The target was a ubiquitin-like domain-containing protein from Mesangiospermae.

Target sequence: MATTTTATGSSSSDQTTENASSSLTEEELTLTVKWSGKEYTVRVCGDDSVGELKRRICELTNVLPKRQKLLYPKVGPKLSDESLLLSAIPLKSSLKMTMVG

Starting nanobody, numbered sequentially along the chain: EVQLVESGGGLVQPGGSLRLSCAASGRTDNIRVMGWFRQAPGKGRELVASISIRKGNTYYPDSVEGRFTISRDNAKRMVYLQMNSLRAEDTAVYYCAANEGGRKYFGYNYWGQGTQVTVSS

Predicted starting complex, target first:
């Protein structure tokens, strides 16, 4: 019998800028996040949550998810609901997301 | 191409329950998220539940959390919305919708025709 399960939340152990793979899967979208005069690249899928997006941004910027204020064209402050799945947000790679804070 | 067909709407009294079904057909292999939206007369379309097809993670807005439950049966290509403790403000046309992966943008790409839910005493 396996000693301990490690099947809880795969995203917690792999929260780097991940998928440094040279090709994107068909289900991923690459986002550019602007903060403090720099740009950061984050890969997301439509079934990732806003919370997961914030955790990935935290790994790149050291800004805690609760301190992140994410702005995206035509979406307003809807990115505050961390359980929302990203498929509900009209994200596209040609538009940049801005973090304030 | 994906087609979505809703069923299960109807007239129910406050406090009652309904179960909506959404059957997906066509090329469903790339569907990542399915959701239920509702639209009351004169109002915008509101997401009331969504589920990741592969992960099972769910989302509910505060207005329905604790009362509505989304579920999936991937083998049958079905998604369900169990609606309990219904209130008059839940009266709306309910739409099933699906997000397809592999696009240059996110959004719900496919929509059903809608099913009417009416909650009235």
């Amino acid at each position: 019998m396996a000693t301990t399960t490690t099947a809880t939340g795969s995203s917690s152990s792999d929260q780097t800028t991940e998928n440094a793979s040279s090709s994107l899967t068909e289900e991923e979208l690459t986002l550019t996040v602007k903060w403090s005069g720099k740009e950061y690249t984050v890969r997301v899928c439509g079934d990732d949550s806003v919370g997961e997006l914030k955790r990935r941004i935290c790994e790149l910027t050291n800004v805690l998810p609760k301190r992140q204020k994410l702005l995206y064209p035509k979406v307003g402050p809807k990115l505050s609901d961390e359980s929302l799945l990203l498929s509900a947000i009209p994200l596209k790679s040609s538009l940049k997301m801005t973090m304030v804070g | 191409e994906v087609q979505l067909v809703e069923s299960g709407g109807g007239l129910v009294q406050p406090g009652g329950s309904l179960r909506l079904s959404c059957a997906a057909s066509g090329r469903t292999d790339n569907i990542r998220v399915m959701g239920w939206f509702r639209q009351a007369p004169g109002k915008g379309r509101e997401l009331v539940a969504s589920i990741s097809i592969r992960k099972g993670n769910t989302y509910y807005p505060d207005s329905v959390e604790g009362r509505f439950t989304i579920s999936r049966d991937n083998a049958k290509r079905m998604v369900y919305l169990q609606m309990n403790s219904l209130r008059a403000e839940d009266t709306a046309v309910y739409y099933c919708a699906a997000n397809e992966g592999g696009r240059k943008y996110f959004g719900y790409n496919y929509w059903g025709q809608g099913t009417q839910v009416t909650v009235s005493s």

All structures and effects here came from computational prediction, and none was confirmed by experiment.

## Variant 1: N99E

The binder's N99, in CDR3, lay against target S87. N99E made predicted binding stronger, and this variant became the template. Glutamate kept the S87 contact, while binder K55 gained a hydrogen bond to the backbone of target D47 and binder K104 formed a backbone hydrogen bond with target S93. The benefit may therefore have been indirect, through better-seated loops.

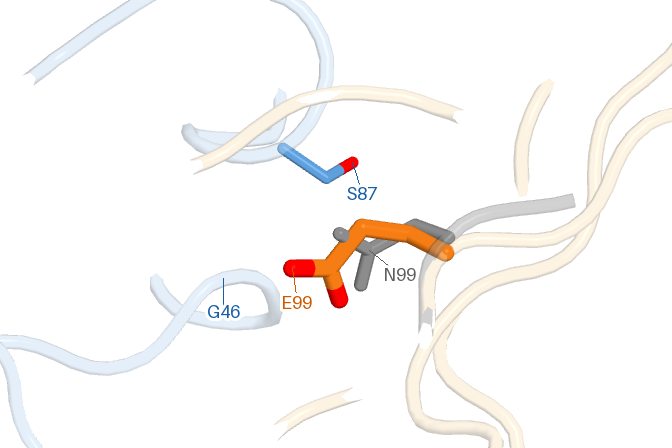
N99E near target G46 and S87, with the old side chain gray, the new one orange and target residues blue. Here and below, any dashes link polar atoms that lie close in one sampled model; the discussion ignores those that don't recur across predictions.

## Variant 2: R32G and Y59N

R32 in CDR1 formed a salt bridge with target E27, and Y59 in CDR2 rested on target D81, S83 and L84. After both swaps, the target was predicted to be bound far worse than by the template. The binder shifted, and G32 only grazed target D47. N59 hydrogen-bonded to D81 and S83, which apparently could not make up for the missing salt bridge, aromatic ring or both.

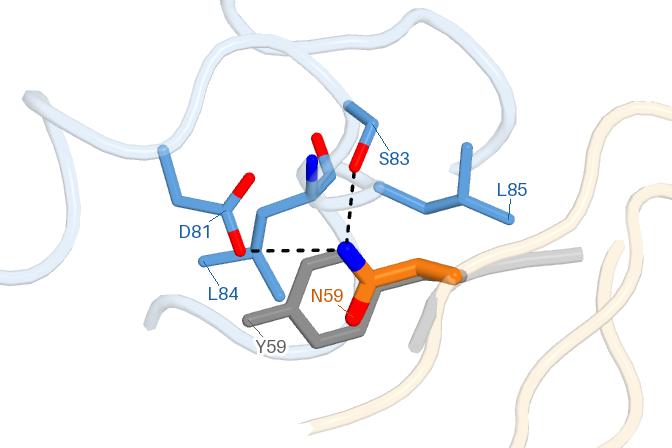
Y59N with target D81, S83, L84 and L85.

## Variant 3: R54L and G107L

R54 in CDR2 made a salt bridge with target D47, and G107 in CDR3 shared a backbone hydrogen bond with target S87. With both changed to leucine, modelled binding was greatly reduced. Both interactions disappeared, as did binder K55's bond to the D47 backbone. Leucine cannot pair with a carboxylate, and it may also have restricted a loop that relied on glycine's flexibility.

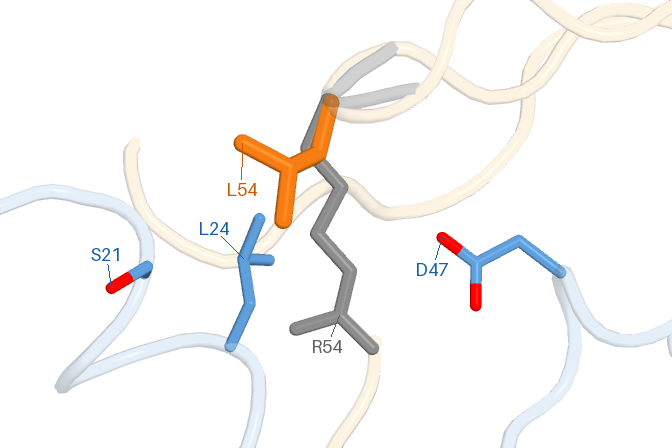
R54L near target S21, L24 and D47, with the old binder laid onto the new pose.

## Variant 4: N30T and R103K

N30 in CDR1 had no consistent target contact, and R103 in CDR3 only brushed target L29. Between the template and this variant, neither was the better predicted binder, so the template stayed. The new residues were just as peripheral, which probably explains why these mild swaps were tolerated.

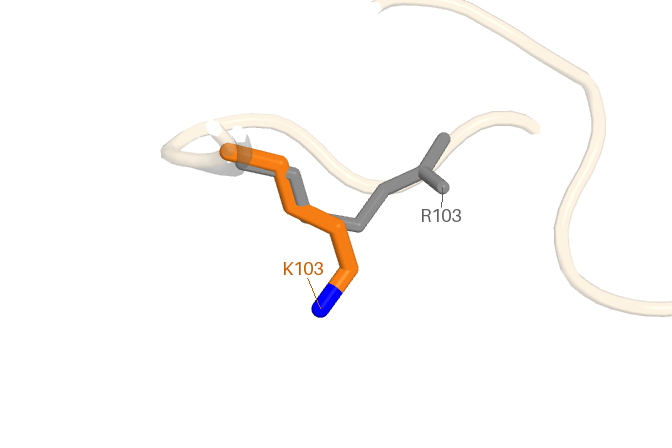
R103K, with no target residue close enough to draw.

## Variant 5: V33L and Y105S

V33 in CDR1 sat against target D47, L85 and S87, while Y105 in CDR3 leaned on target K92. V33L with Y105S made predicted binding far weaker. No reliable pose emerged, leaving the cause uncertain. Leucine might have crowded a snug site, or serine might have offered K92 too little surface.

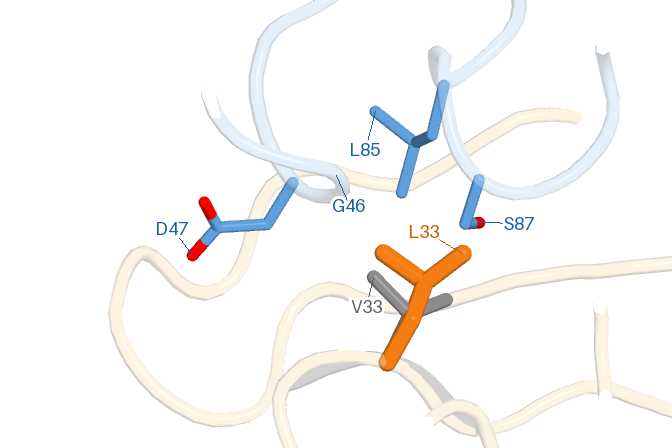
V33L near target G46, D47, L85 and S87, with the variant laid onto the earlier design's pose.

## Variant 6: F106E

F106 in CDR3 nestled among target L29, V44, C45, G46, L86 and L91, and its backbone hydrogen-bonded to that of L91. Following F106E, the model had the target bound far worse than by the template. Glutamate touched only target K92, the binder moved, and the flanking backbone bonds to target S87 and S93 broke. Burying a charge in this greasy pocket was probably too costly.

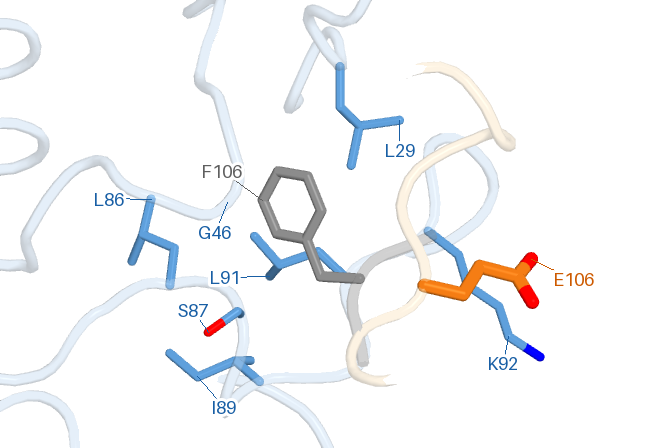
F106E with target L29, G46, L86, S87, I89, L91 and K92.

## Variant 7: N57F

N57 in CDR2 made only glancing contact with target L85. With N57F applied, predicted binding was reduced. The ring gained no real hold on L85, while binder R32 lost its packing against target E27 and binder K55 lost its bond to the target D47 backbone. The added bulk may have unsettled nearby loops.

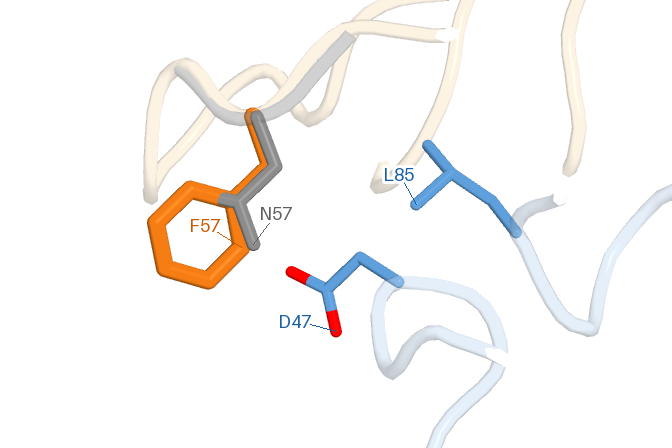
N57F with target D47 and L85.

## Variant 8: S52D

S52 in CDR2 lay against target D47 and hydrogen-bonded to it. Of the template and the S52D variant, the template was by far the better predicted binder. The variant could not be placed with confidence. Replacing a small hydroxyl donor with a carboxylate would likely remove the bond and repel D47.

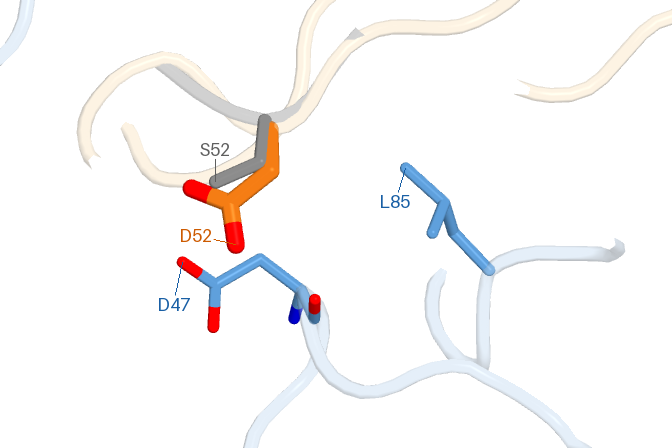
S52D near target D47 and L85, with the variant laid onto the earlier design's pose.

## Variant 9: T58S

T58 in CDR2 scarcely reached target S83. T58S made no real difference to predicted binding, and the template was kept. Serine had the same faint contact, suggesting that threonine's methyl group contributed little.

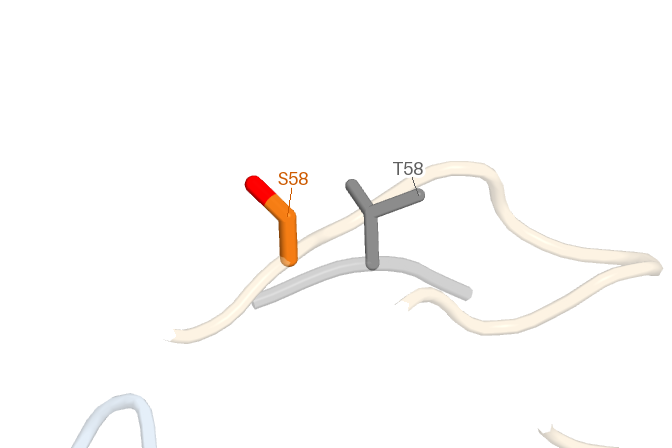
T58S, with no target residue within drawing range.

## Variant 10: I31F and R54H

I31 in CDR1 had no lasting target contact, while R54 was salt-bridged to target D47. After I31F and R54H, the target was expected to be bound far worse than by the template. Neither new residue held on to the target, although binder R32 and K55 made new contacts with D47. Histidine, shorter and mostly neutral, was probably a poor substitute for arginine, but I31F may have contributed.

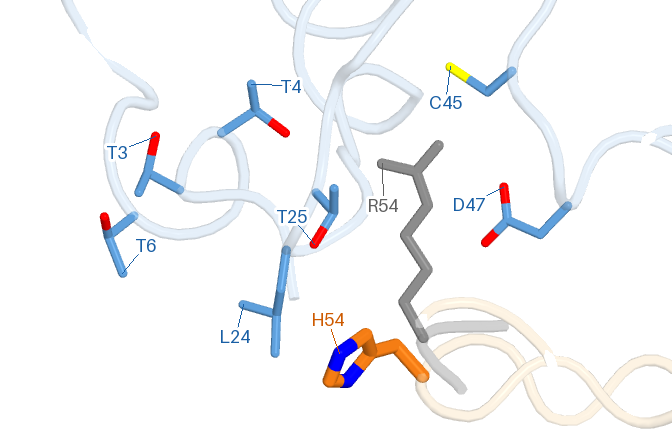
R54H with target T3, T4, T6, L24, T25, C45 and D47.

## Variant 11: S52H

This swap again replaced the binder serine that hydrogen-bonded to target D47. With S52H applied, computed binding was sharply reduced. There was no trustworthy pose to inspect. Since aspartate had also fared badly, the site seemed to need a small side chain as well as a suitable donor.

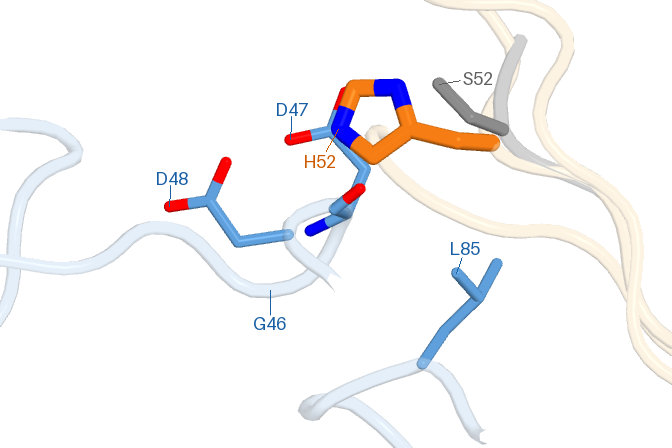
S52H near target G46, D47, D48 and L85, with the variant laid onto the earlier design's pose.

## Variant 12: R54M

Here R54, the salt-bridge partner of target D47, was changed alone. Of the template and the R54M variant, the better predicted binder was the template. Methionine hardly touched D47, and binder K104 lost its backbone bond to target S93. A long, flexible side chain apparently needed the positive charge too, consistent with the leucine and histidine variants.

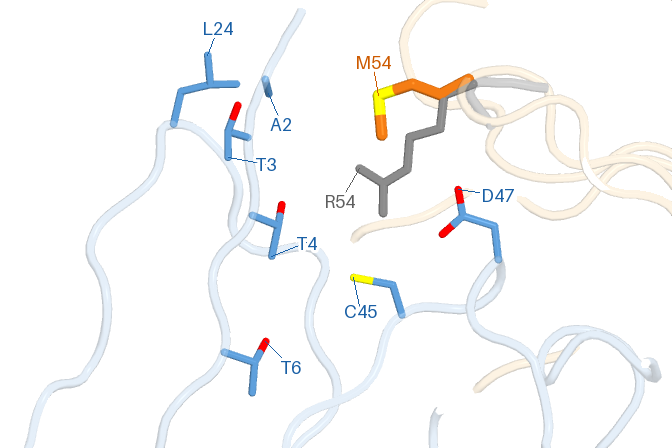
R54M with target A2, T3, T4, T6, L24, C45 and D47.

## Variant 13: I51L and Y59M

In CDR2, I51 skimmed target L85 and Y59 covered target D81, S83 and L84. I51L with Y59M made modelled binding much weaker, and no dependable pose was found. Both variants lacking Y59 did poorly, hinting that its flat ring mattered, but each carried a second swap.

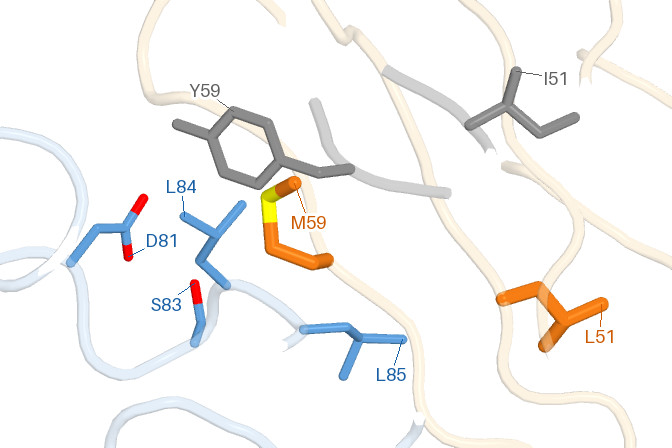
Y59M and I51L with target D81, S83, L84 and L85.

## Variant 14: T58L

T58, in marginal contact with target S83, was this time enlarged. Following T58L, the target was predicted to be bound worse than by the template. Leucine added no contact, and the bonds from binder K55 and K104 to the target backbone were lost. As serine had been tolerated, a larger, nonpolar residue may have disturbed the loop.

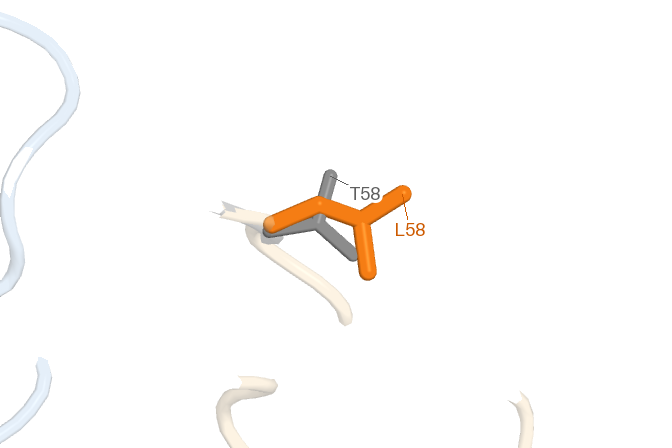
T58L, with no target residue near enough to show.

## Variant 15: G101L

G101 in CDR3 made no persistent contact with the target. With G101L applied, expected binding was reduced. Leucine did reach target E27, but a hydrocarbon is a poor partner for a carboxylate, and the loop may have needed glycine's backbone freedom.

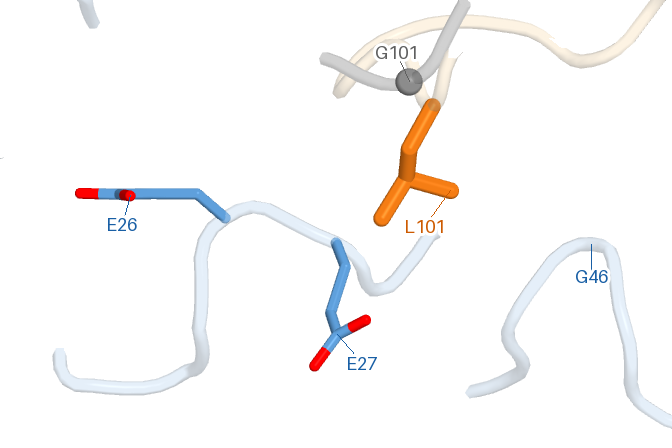
G101L with target E26, E27 and G46.

## Variant 16: T28V and K55H

T28 in CDR1 had no regular target contact. K55 in CDR2 packed against target D47, hydrogen-bonded to its backbone and formed a salt bridge with target D48. Of the template and this double variant, the model favored the template. V28 remained uninvolved, H55 only grazed D47, and the binder shifted. Losing lysine's reach and charge was the likelier cause, though it was not tested alone.

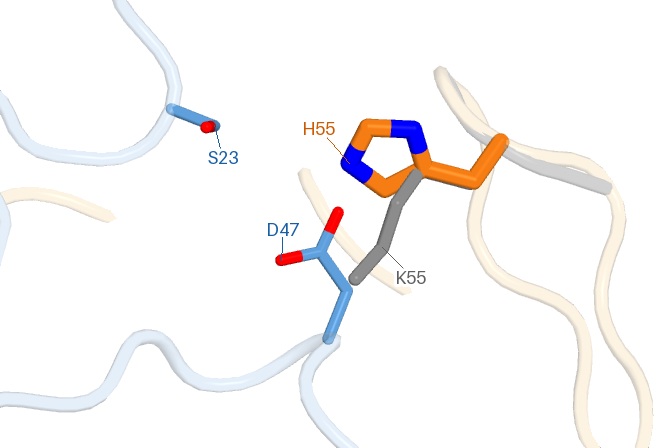
K55H near target S23 and D47, with the old binder laid onto the new pose.

## Variant 17: Y105E and F106L

Y105 lay on target K92, and F106 occupied the pocket lined by target L29, V44, C45, G46, L86 and L91. Y105E with F106L made predicted binding stronger, and this variant became the template. E105 stayed against K92, where its negative charge plausibly helped, though no salt bridge was seen. L106 kept L29, G46, L86, L91 and the backbone bond to L91, so an aliphatic residue apparently sufficed. Binder G107's bond to target S87 and binder Y108's contact with target A88 were lost, and neither swap can be credited separately.

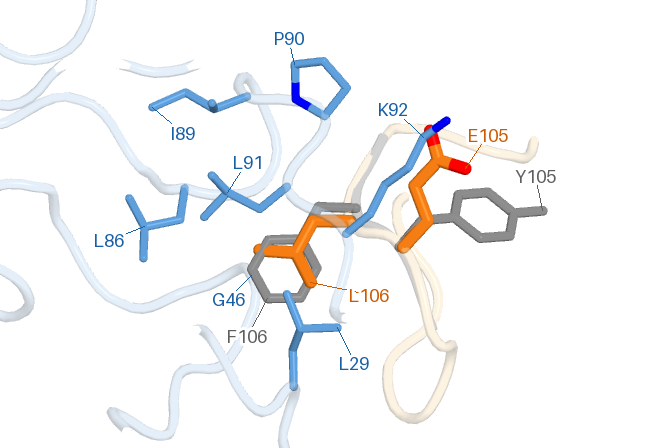
F106L and Y105E with target L29, G46, L86, I89, P90, L91 and K92.

## Variant 18: G101L and L106Y

G101 still had no steady target contact, while L106 sat among target L29, G46, L86 and L91. After G101L and L106Y, the target was predicted to be bound far worse than by the template. L101 just brushed target E27. Tyrosine added hydrogen bonds to the target backbone at V44 and G46, but binder Y108 lost its hold on target S87 and binder R54 no longer packed against target D47. The larger residue may have pushed these partners apart, although G101L had already been unfavorable alone.

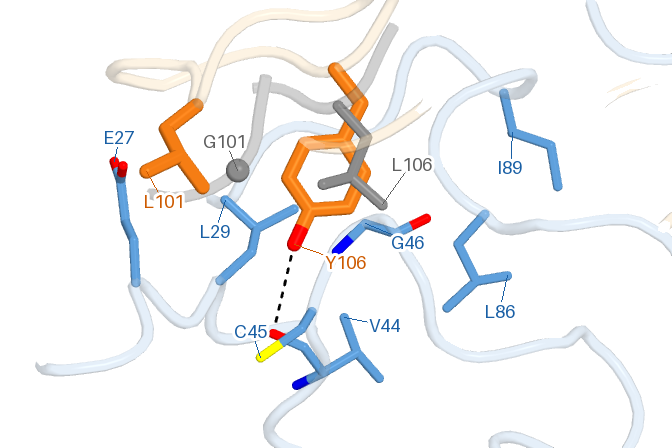
L106Y and G101L with target E27, L29, V44, C45, G46, L86 and I89.

## Variant 19: Y108L

In the current template, Y108 in CDR3 rested on target S87 and hydrogen-bonded to it. With Y108L applied, modelled binding was reduced. Leucine, which has no hydroxyl, hardly reached S87. New contacts between binder Y59 and target D81 apparently did not compensate.

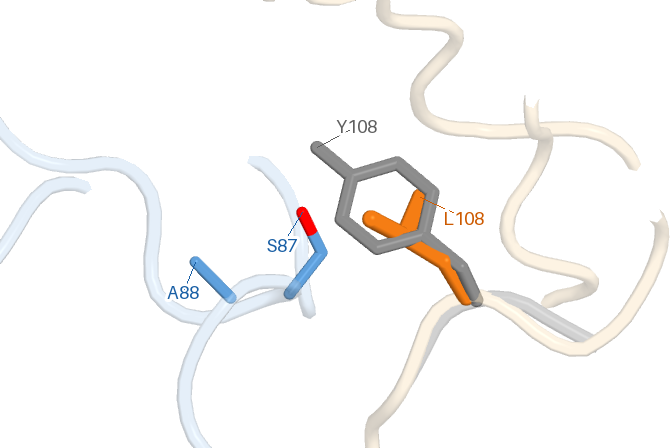
Y108L with target S87 and A88.

The best design overall was variant 17, carrying N99E, Y105E and F106L. It had a confidently modelled interface and was predicted to bind far better than the starting nanobody.

Final sequence: EVQLVESGGGLVQPGGSLRLSCAASGRTDNIRVMGWFRQAPGKGRELVASISIRKGNTYYPDSVEGRFTISRDNAKRMVYLQMNSLRAEDTAVYYCAAEEGGRKELGYNYWGQGTQVTVSS

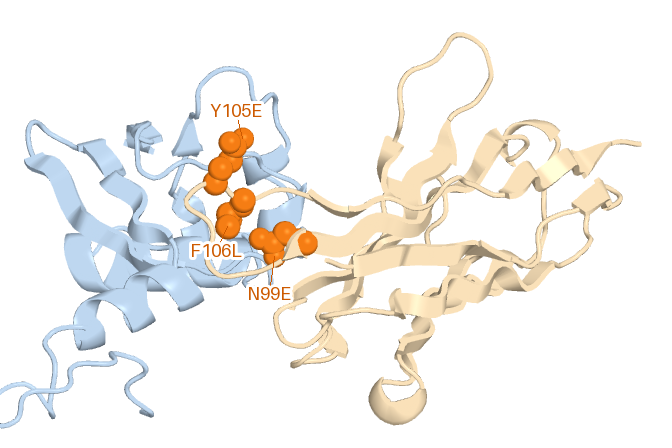
The final complex, with the target pale blue, the binder pale orange and the side chains that differ from the start as orange spheres.

Taken together, the predictions favored a binder that engaged two main features of the target. The acidic D47 and D48 were best met by small, hydrogen-bonding S52 and long, positive R54 and K55. The pocket formed by target L29, G46, L86 and L91 suited a hydrophobic residue at binder position 106, with leucine in the best design and backbone bonds to target L91 and S93 alongside.

Around these, the predictions favored binder E99 and Y108 at target S87 and, as part of a paired swap, E105 beside target K92. Binder V33 and Y59 also looked worth keeping against the target's S83 to S87 stretch, though neither was changed alone. The changes to avoid were a negative charge at binder position 106, a larger or acidic residue at 52, loss of positive charge at 54 and probably 55, and extra hydrophobic bulk at 57, 58 or 101.